The target is the ribonuclease VapC from the Terrabacteria group.

Target sequence: MTSAREVLVIDASAVVAALVDTSSRGSWAEHLLLHPLAAPHLLDVEVTSSLRRAVATGALPPAAAADALDRFDELSIDRFPFRPFSTRIWSLRSAVSSYDAWYVAVAEALGAPLATLDRRLAGSPGPRCEFLVP

Starting nanobody, numbered sequentially: EVQLVESGGGLVQPGGSLRLSCTTSTSLDNIAVAGWYRQAPGKQRELVASIIKGRMIAYADSMKGRFTISRDNARNTVFLEMNNLTTEDTAVYYCNALVEGGSGLYEDYWGQGTQVTVSS

Folding the sequences together gives this model.
Amino acid sequence: MTSAREVLVIDASAVVAALVDTSSRGSWAEHLLLHPLAAPHLLDVEVTSSLRRAVATGALPPAAAADALDRFDELSIDRFPFRPFSTRIWSLRSAVSSYDAWYVAVAEALGAPLATLDRRLAGSPGPRCEFLVP
Amino acid sequence: EVQLVESGGGLVQPGGSLRLSCTTSTSLDNIAVAGWYRQAPGKQRELVASIIKGRMIAYADSMKGRFTISRDNARNTVFLEMNNLTTEDTAVYYCNALVEGGSGLYEDYWGQGTQVTVSS
């Protein structure tokens, strides 16, 4: 009999760390990938954009970024559209960016923690979800 | 420096069970993440089970409910119970822990590994 696994909402900072970061932050993030994962559709754009920037600045070779995108495509992540969360996202406008608020709203709706490397987001007033940070 | 010592590996027939232990030299309260990796010959090391903040447990999908990670805080020990083993589970199993160092930085620790061999 299989025990139910706790769902995590995961943001781009944690995904990118799991895929490309060889430090302890990457090790921490890798453990997240065993969980059932959820994210806004925004995740795909943010991961792609982060890898694009890493290549453009020389922080990551183009081949490594391509490999990371392939591995990202293999992750099973439930995606959530914006519209059901638009009211909650707007209500958070004075505490967090709308980009971050979408992740927060998904986490709140699922009753799931939001995993992120962003300690400032995790300490923000307004969100009602639990955070997982390194 | 934190030390992790694995035990409990060995030779087992298909369908059998083993319980791996990882004893840590630090309190489990100091461990932010603990898990078990395995590495089969010619393959990359893969994460098979994880426990985050002592309570959030997950397994690789390939385990199909056959593995259970748990901990005993009094003995500073993390366990992996493996049931219904198949030859595909043959690998060296490694305990991994991320321990908070000074200034909020995590340090990544690994055991030396314990061999699990599933053979008829």

All structures and binding changes here are computed predictions, and none has been measured.

The first trial mutates CDR3 Leu98 to Ile and Tyr106 to Asp, and predicted binding parallels the reference, which is the starting nanobody. Ile98 keeps the contact with target Trp28 but loses Ser27. Asp106 retains the backbone hydrogen bond to target Ser24 but leaves Pro134. New packing elsewhere may compensate, and neither mutation is kept.

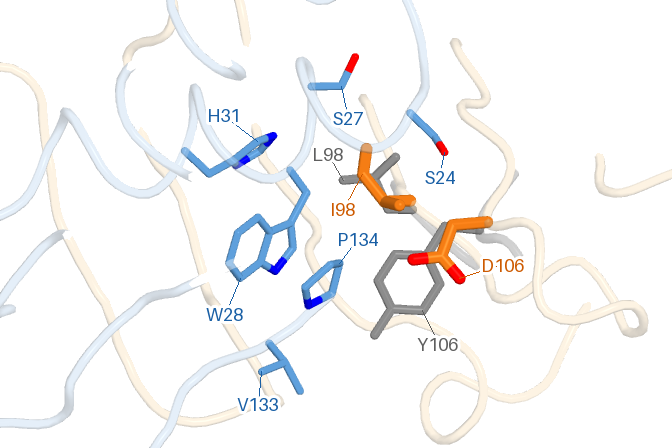
Leu98 to Ile and Tyr106 to Asp near target Ser24, Trp28 and Pro134, with old side chains gray, new ones orange and target residues blue. The close-ups each come from a single predicted structure, whose polar contacts are dashed; the description keeps to bonds found in a majority of the models.

Given Ser50 to Ala in CDR2 and Asp108 to Asn in CDR3, the model expects greatly diminished binding. Ser50 hydrogen-bonds to target His31, which alanine's side chain cannot do, and Asp108 bonds to target Ser27. The variant has no reliable placement, so either mutation could be responsible.

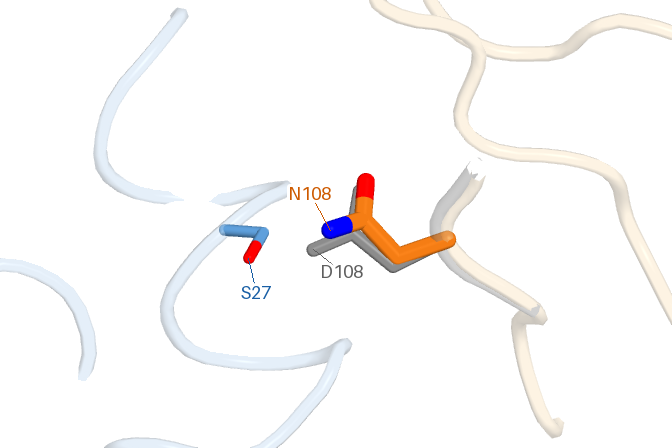
Asp108 to Asn beside target Ser27, overlaid on the reference pose.

With CDR2 Ile52 to Tyr and Tyr106 to Glu, much predicted affinity is lost. The reference rests these side chains on target His31 and Pro134, respectively, and the variant finds no convincing pose. Since the first trial tolerates an acid at 106, crowding by Tyr52 is a plausible, unproven cause.

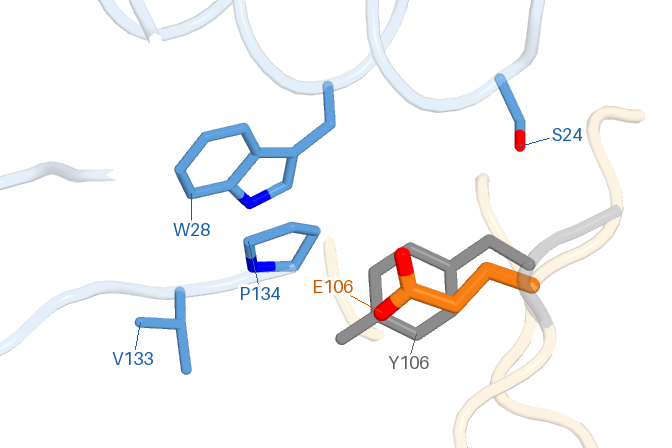
Tyr106 to Glu near target Ser24, Trp28 and Pro134, overlaid on the reference pose.

Val33 to Ala in CDR1 with Met56 to Leu in CDR2 seems inconsequential for predicted binding. Alanine still touches target His31, and leucine covers target Glu6 and Leu132 as methionine does. Both sites appear to accept another nonpolar residue, and the reference stays unchanged.

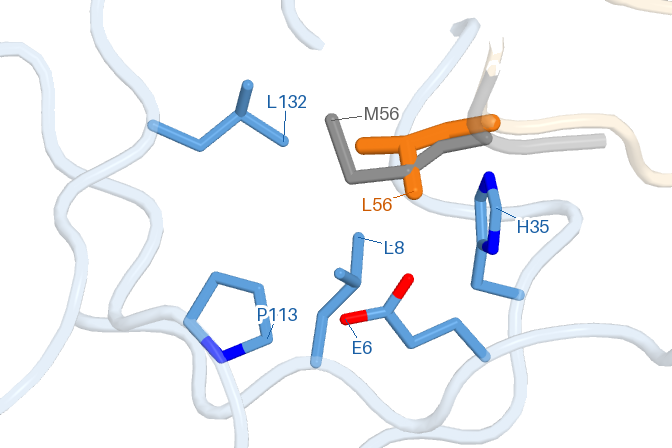
Met56 to Leu near target Glu6, Leu8 and Leu132.

Mutating both Ser50 and Leu98 to Asp is a large predicted setback. The original residues lie against the target helix, Ser50 at His31 and Leu98 at Ser27 and Trp28. No credible complex emerges, perhaps because burying carboxylates there means stripping away their water with little in return.

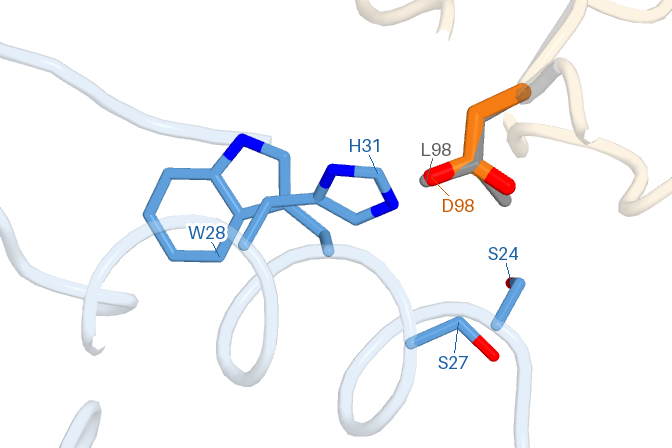
Leu98 to Asp near target Ser27, Trp28 and His31, overlaid on the reference pose.

For modelled binding, Met56 to Leu with Ala58 to Met in CDR2 is harmful. Ala58 sits against target Arg5, Leu34 and His35, and the variant's placement is uncertain. Leu56 is tolerated in the earlier pairing, which suggests that methionine is too long for position 58.

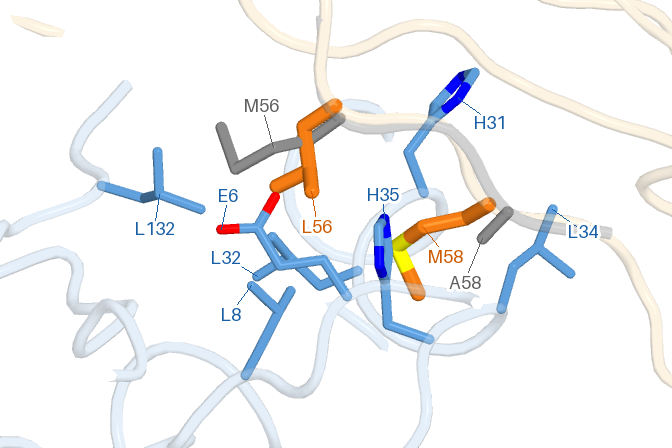
Met56 to Leu and Ala58 to Met near target Leu34, His35 and Leu132, overlaid on the reference pose.

The variant combining Val33 to Ala and Tyr106 to Leu far outperforms the reference in predicted binding. Both new residues gain contact with target Trp28 while preserving the old contacts. Binder Ile52 also reaches target Leu32, and Lys53 hydrogen-bonds to the backbone of target Val133. Smaller nonpolar side chains may let the loops settle around the tryptophan. Ala33's earlier neutral pairing points toward Leu106, though the two may cooperate. This becomes the reference.

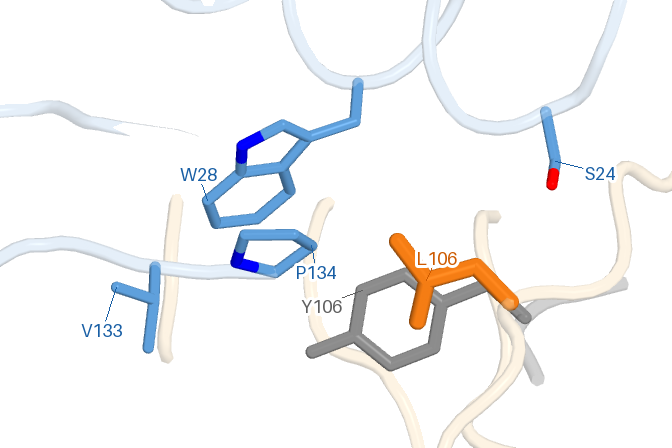
Tyr106 to Leu among target Ser24, Trp28 and Pro134.

Given Ala32 to Leu in CDR1 and Lys53 to Ala in CDR2, the model expects weaker binding. Binder Leu32 trades target Trp28 for Pro134, which Leu106 no longer touches. Ala53 loses lysine's contact with target Trp28 and its bond to Val133, and only grazes Leu132. Removing a side chain that both packs and donates a hydrogen bond may explain the decline.

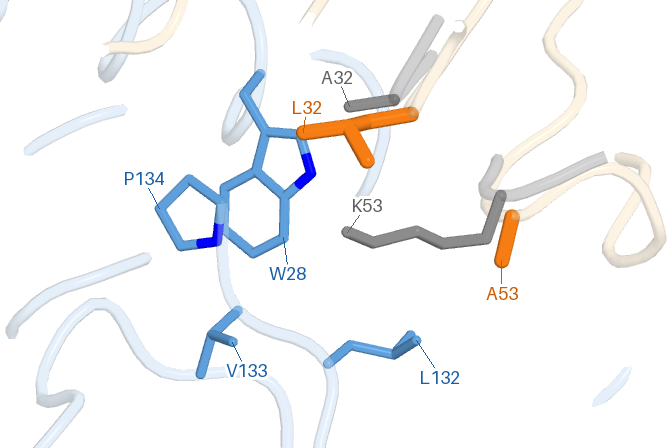
Ala32 to Leu and Lys53 to Ala near target Trp28, Leu132, Val133 and Pro134.

As a result of CDR2 Ile57 to Asp and Leu98 to Arg, predicted affinity falls sharply. Ile57 only skims target Ala4, Arg5 and His35, whereas Leu98 lies against Ser24, Ser27 and Trp28. A long, charged arginine may fit that site poorly, but without a dependable pose the cause stays open.

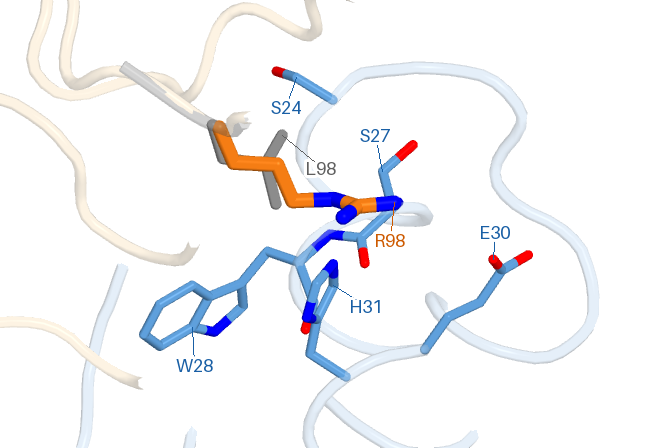
Leu98 to Arg near target Ser24, Ser27 and Trp28, overlaid on the reference pose.

Leu98 to His with Leu106 to Asn appears to make little difference to modelled binding. His98 preserves leucine's packing and adds hydrogen bonds to target Ser27 and the Trp28 backbone. Asn106 loses Trp28 and only brushes Ser24 and Pro134, while binder Lys53 loses its bond to Val133. Gains and losses may cancel, and the reference stands.

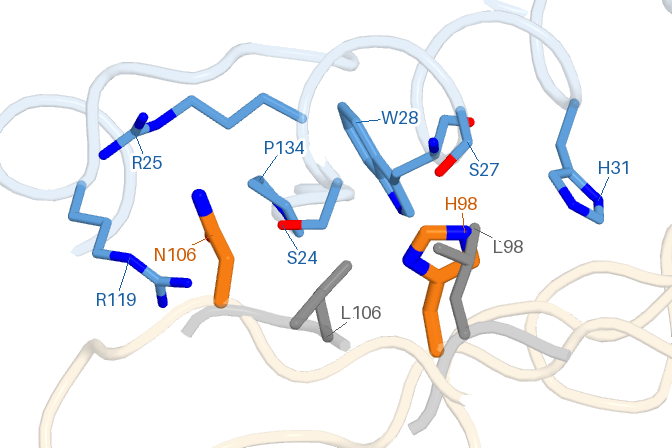
Leu98 to His and Leu106 to Asn near target Ser24, Ser27, Trp28 and Pro134.

Ala58 to Tyr with Leu98 to Phe amounts to a major predicted setback. Large rings replace an alanine against target Leu34 and His35 and a leucine against Trp28, and the complex cannot be modelled with confidence. Either could cause crowding, and the Met58 trial also suggests limited room at 58.

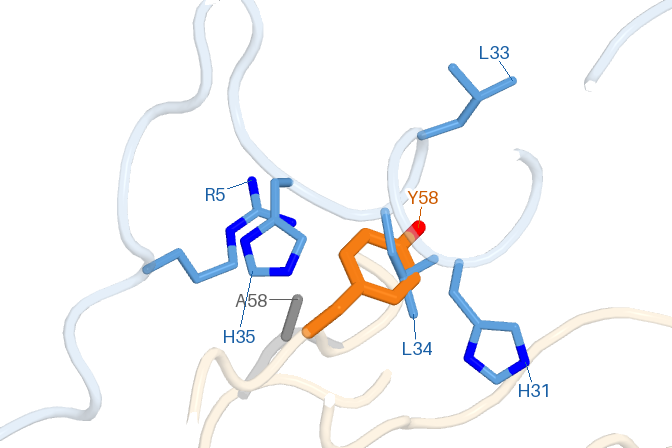
Ala58 to Tyr near target Leu34 and His35, overlaid on the reference pose.

For predicted binding, mutating CDR2 Ile57 and Tyr59 both to Leu is detrimental. Old and new residues alike merely skirt the target's N-terminus and its Leu34 and His35. Elsewhere, binder Lys53 and Asn96 lose their hydrogen bonds to Val133 and His31, and binder Lys64 approaches the like-charged target Arg5. The effect may therefore be indirect.

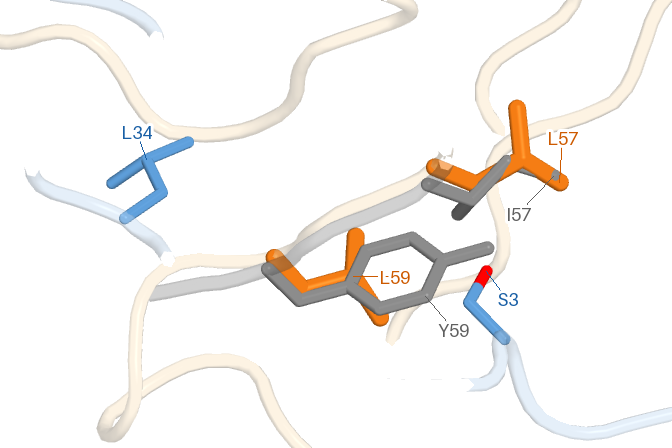
Ile57 to Leu and Tyr59 to Leu near target Ser3 and Leu34.

The variant with Tyr59 to Val and Asp108 to Ser matches the reference in computed binding. Val59, like tyrosine, lightly touches target Arg5 and Leu34. Ser108 gives up the bond to target Ser27 and most contact with Ser24, and binder Tyr37 and Asn96 lose their bonds to Glu30 and His31. The contacts do not explain this tolerance. Neither mutation is kept.

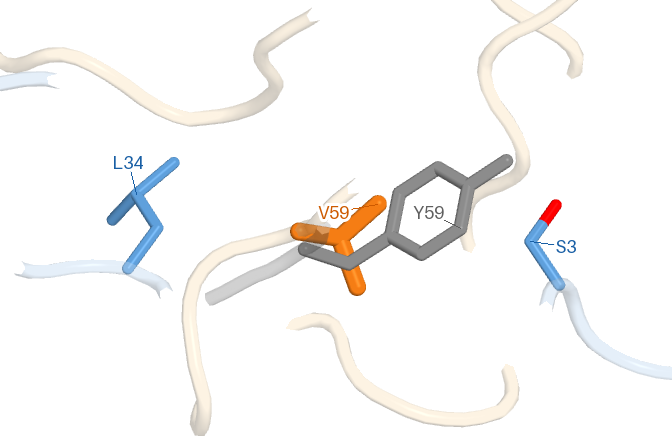
Tyr59 to Val near target Ser3 and Leu34.

Given Ala32 to Leu and Leu98 to Val, the model expects improved binding. This time binder Leu32 spans both target Trp28 and Pro134. Val98 releases target Ser24 but holds Ser27 and Trp28, while Leu106 extends to Ser24 and Arg25, and Met56 reaches target Leu8. Enlarging one nonpolar residue while trimming another may improve the fit around the tryptophan, although neither is tested alone. Both enter the reference.

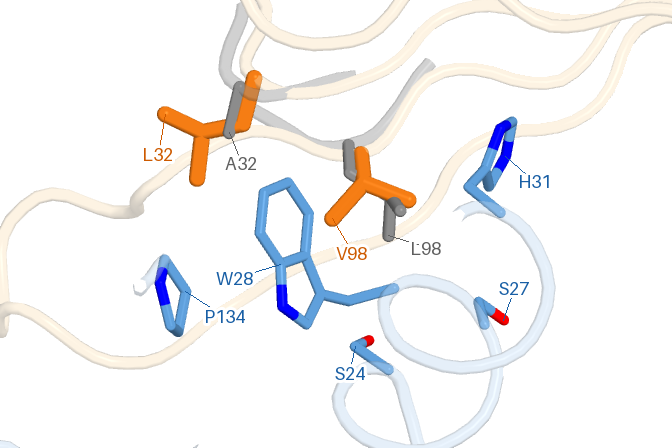
Ala32 to Leu and Leu98 to Val around target Ser27, Trp28 and Pro134.

With CDR3 Ser103 to Pro and Leu106 to Tyr, predicted affinity is lost. Position 103 has no lasting target contact either way, and Tyr106 touches the same target residues as leucine: Ser24, Arg25, Trp28 and Pro134. Binder Asp108, however, loses its hydrogen bonds to Ser24. The larger ring or the stiffer proline may shift the loop.

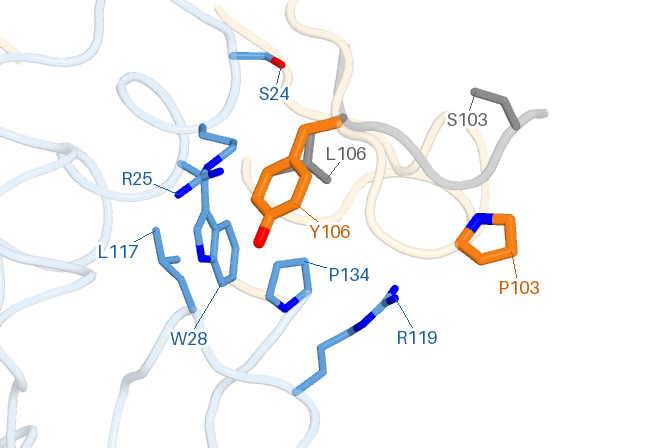
Ser103 to Pro and Leu106 to Tyr, with target Ser24, Arg25, Trp28 and Pro134.

The best design carries Ala32 to Leu, Val33 to Ala, Leu98 to Val and Tyr106 to Leu. Its interface is modelled confidently, and its predicted binding far exceeds the starting nanobody's.

Final sequence: EVQLVESGGGLVQPGGSLRLSCTTSTSLDNILAAGWYRQAPGKQRELVASIIKGRMIAYADSMKGRFTISRDNARNTVFLEMNNLTTEDTAVYYCNAVVEGGSGLLEDYWGQGTQVTVSS

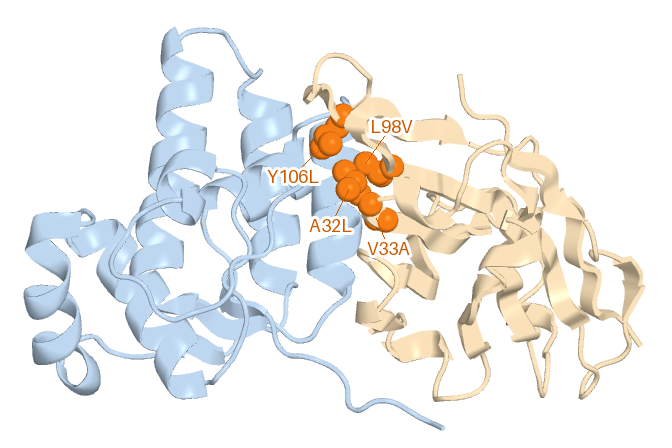
The final complex, with the target pale blue, the binder pale orange and the mutated side chains as orange spheres.

The predictions favor a close nonpolar fit around target Trp28 and Pro134, supplied by binder Leu32, Ala33, Ile52, Val98 and Leu106. They also favor keeping a small residue at 58 against target Leu34 and His35, and a nonpolar one at 56 against Leu132.

Polar contacts surround this core. Binder Ser50 and Asn96 hydrogen-bond to target His31, Lys53 to the Val133 backbone, Tyr37 to Glu30, and Asp108 to Ser24 and Ser27. Binder Asp61 and Glu100 form salt bridges with target Arg5 and Arg119. Ser50 and Lys53 look worth preserving, whereas the bonds from 37, 96 and 108 can lapse without a predicted penalty.

The predictions argue against bulk at 52 or 58, Asp, Arg or Phe at 98, and replacing Leu106 with tyrosine. Because every trial pairs two mutations, each preference for a single position remains an inference.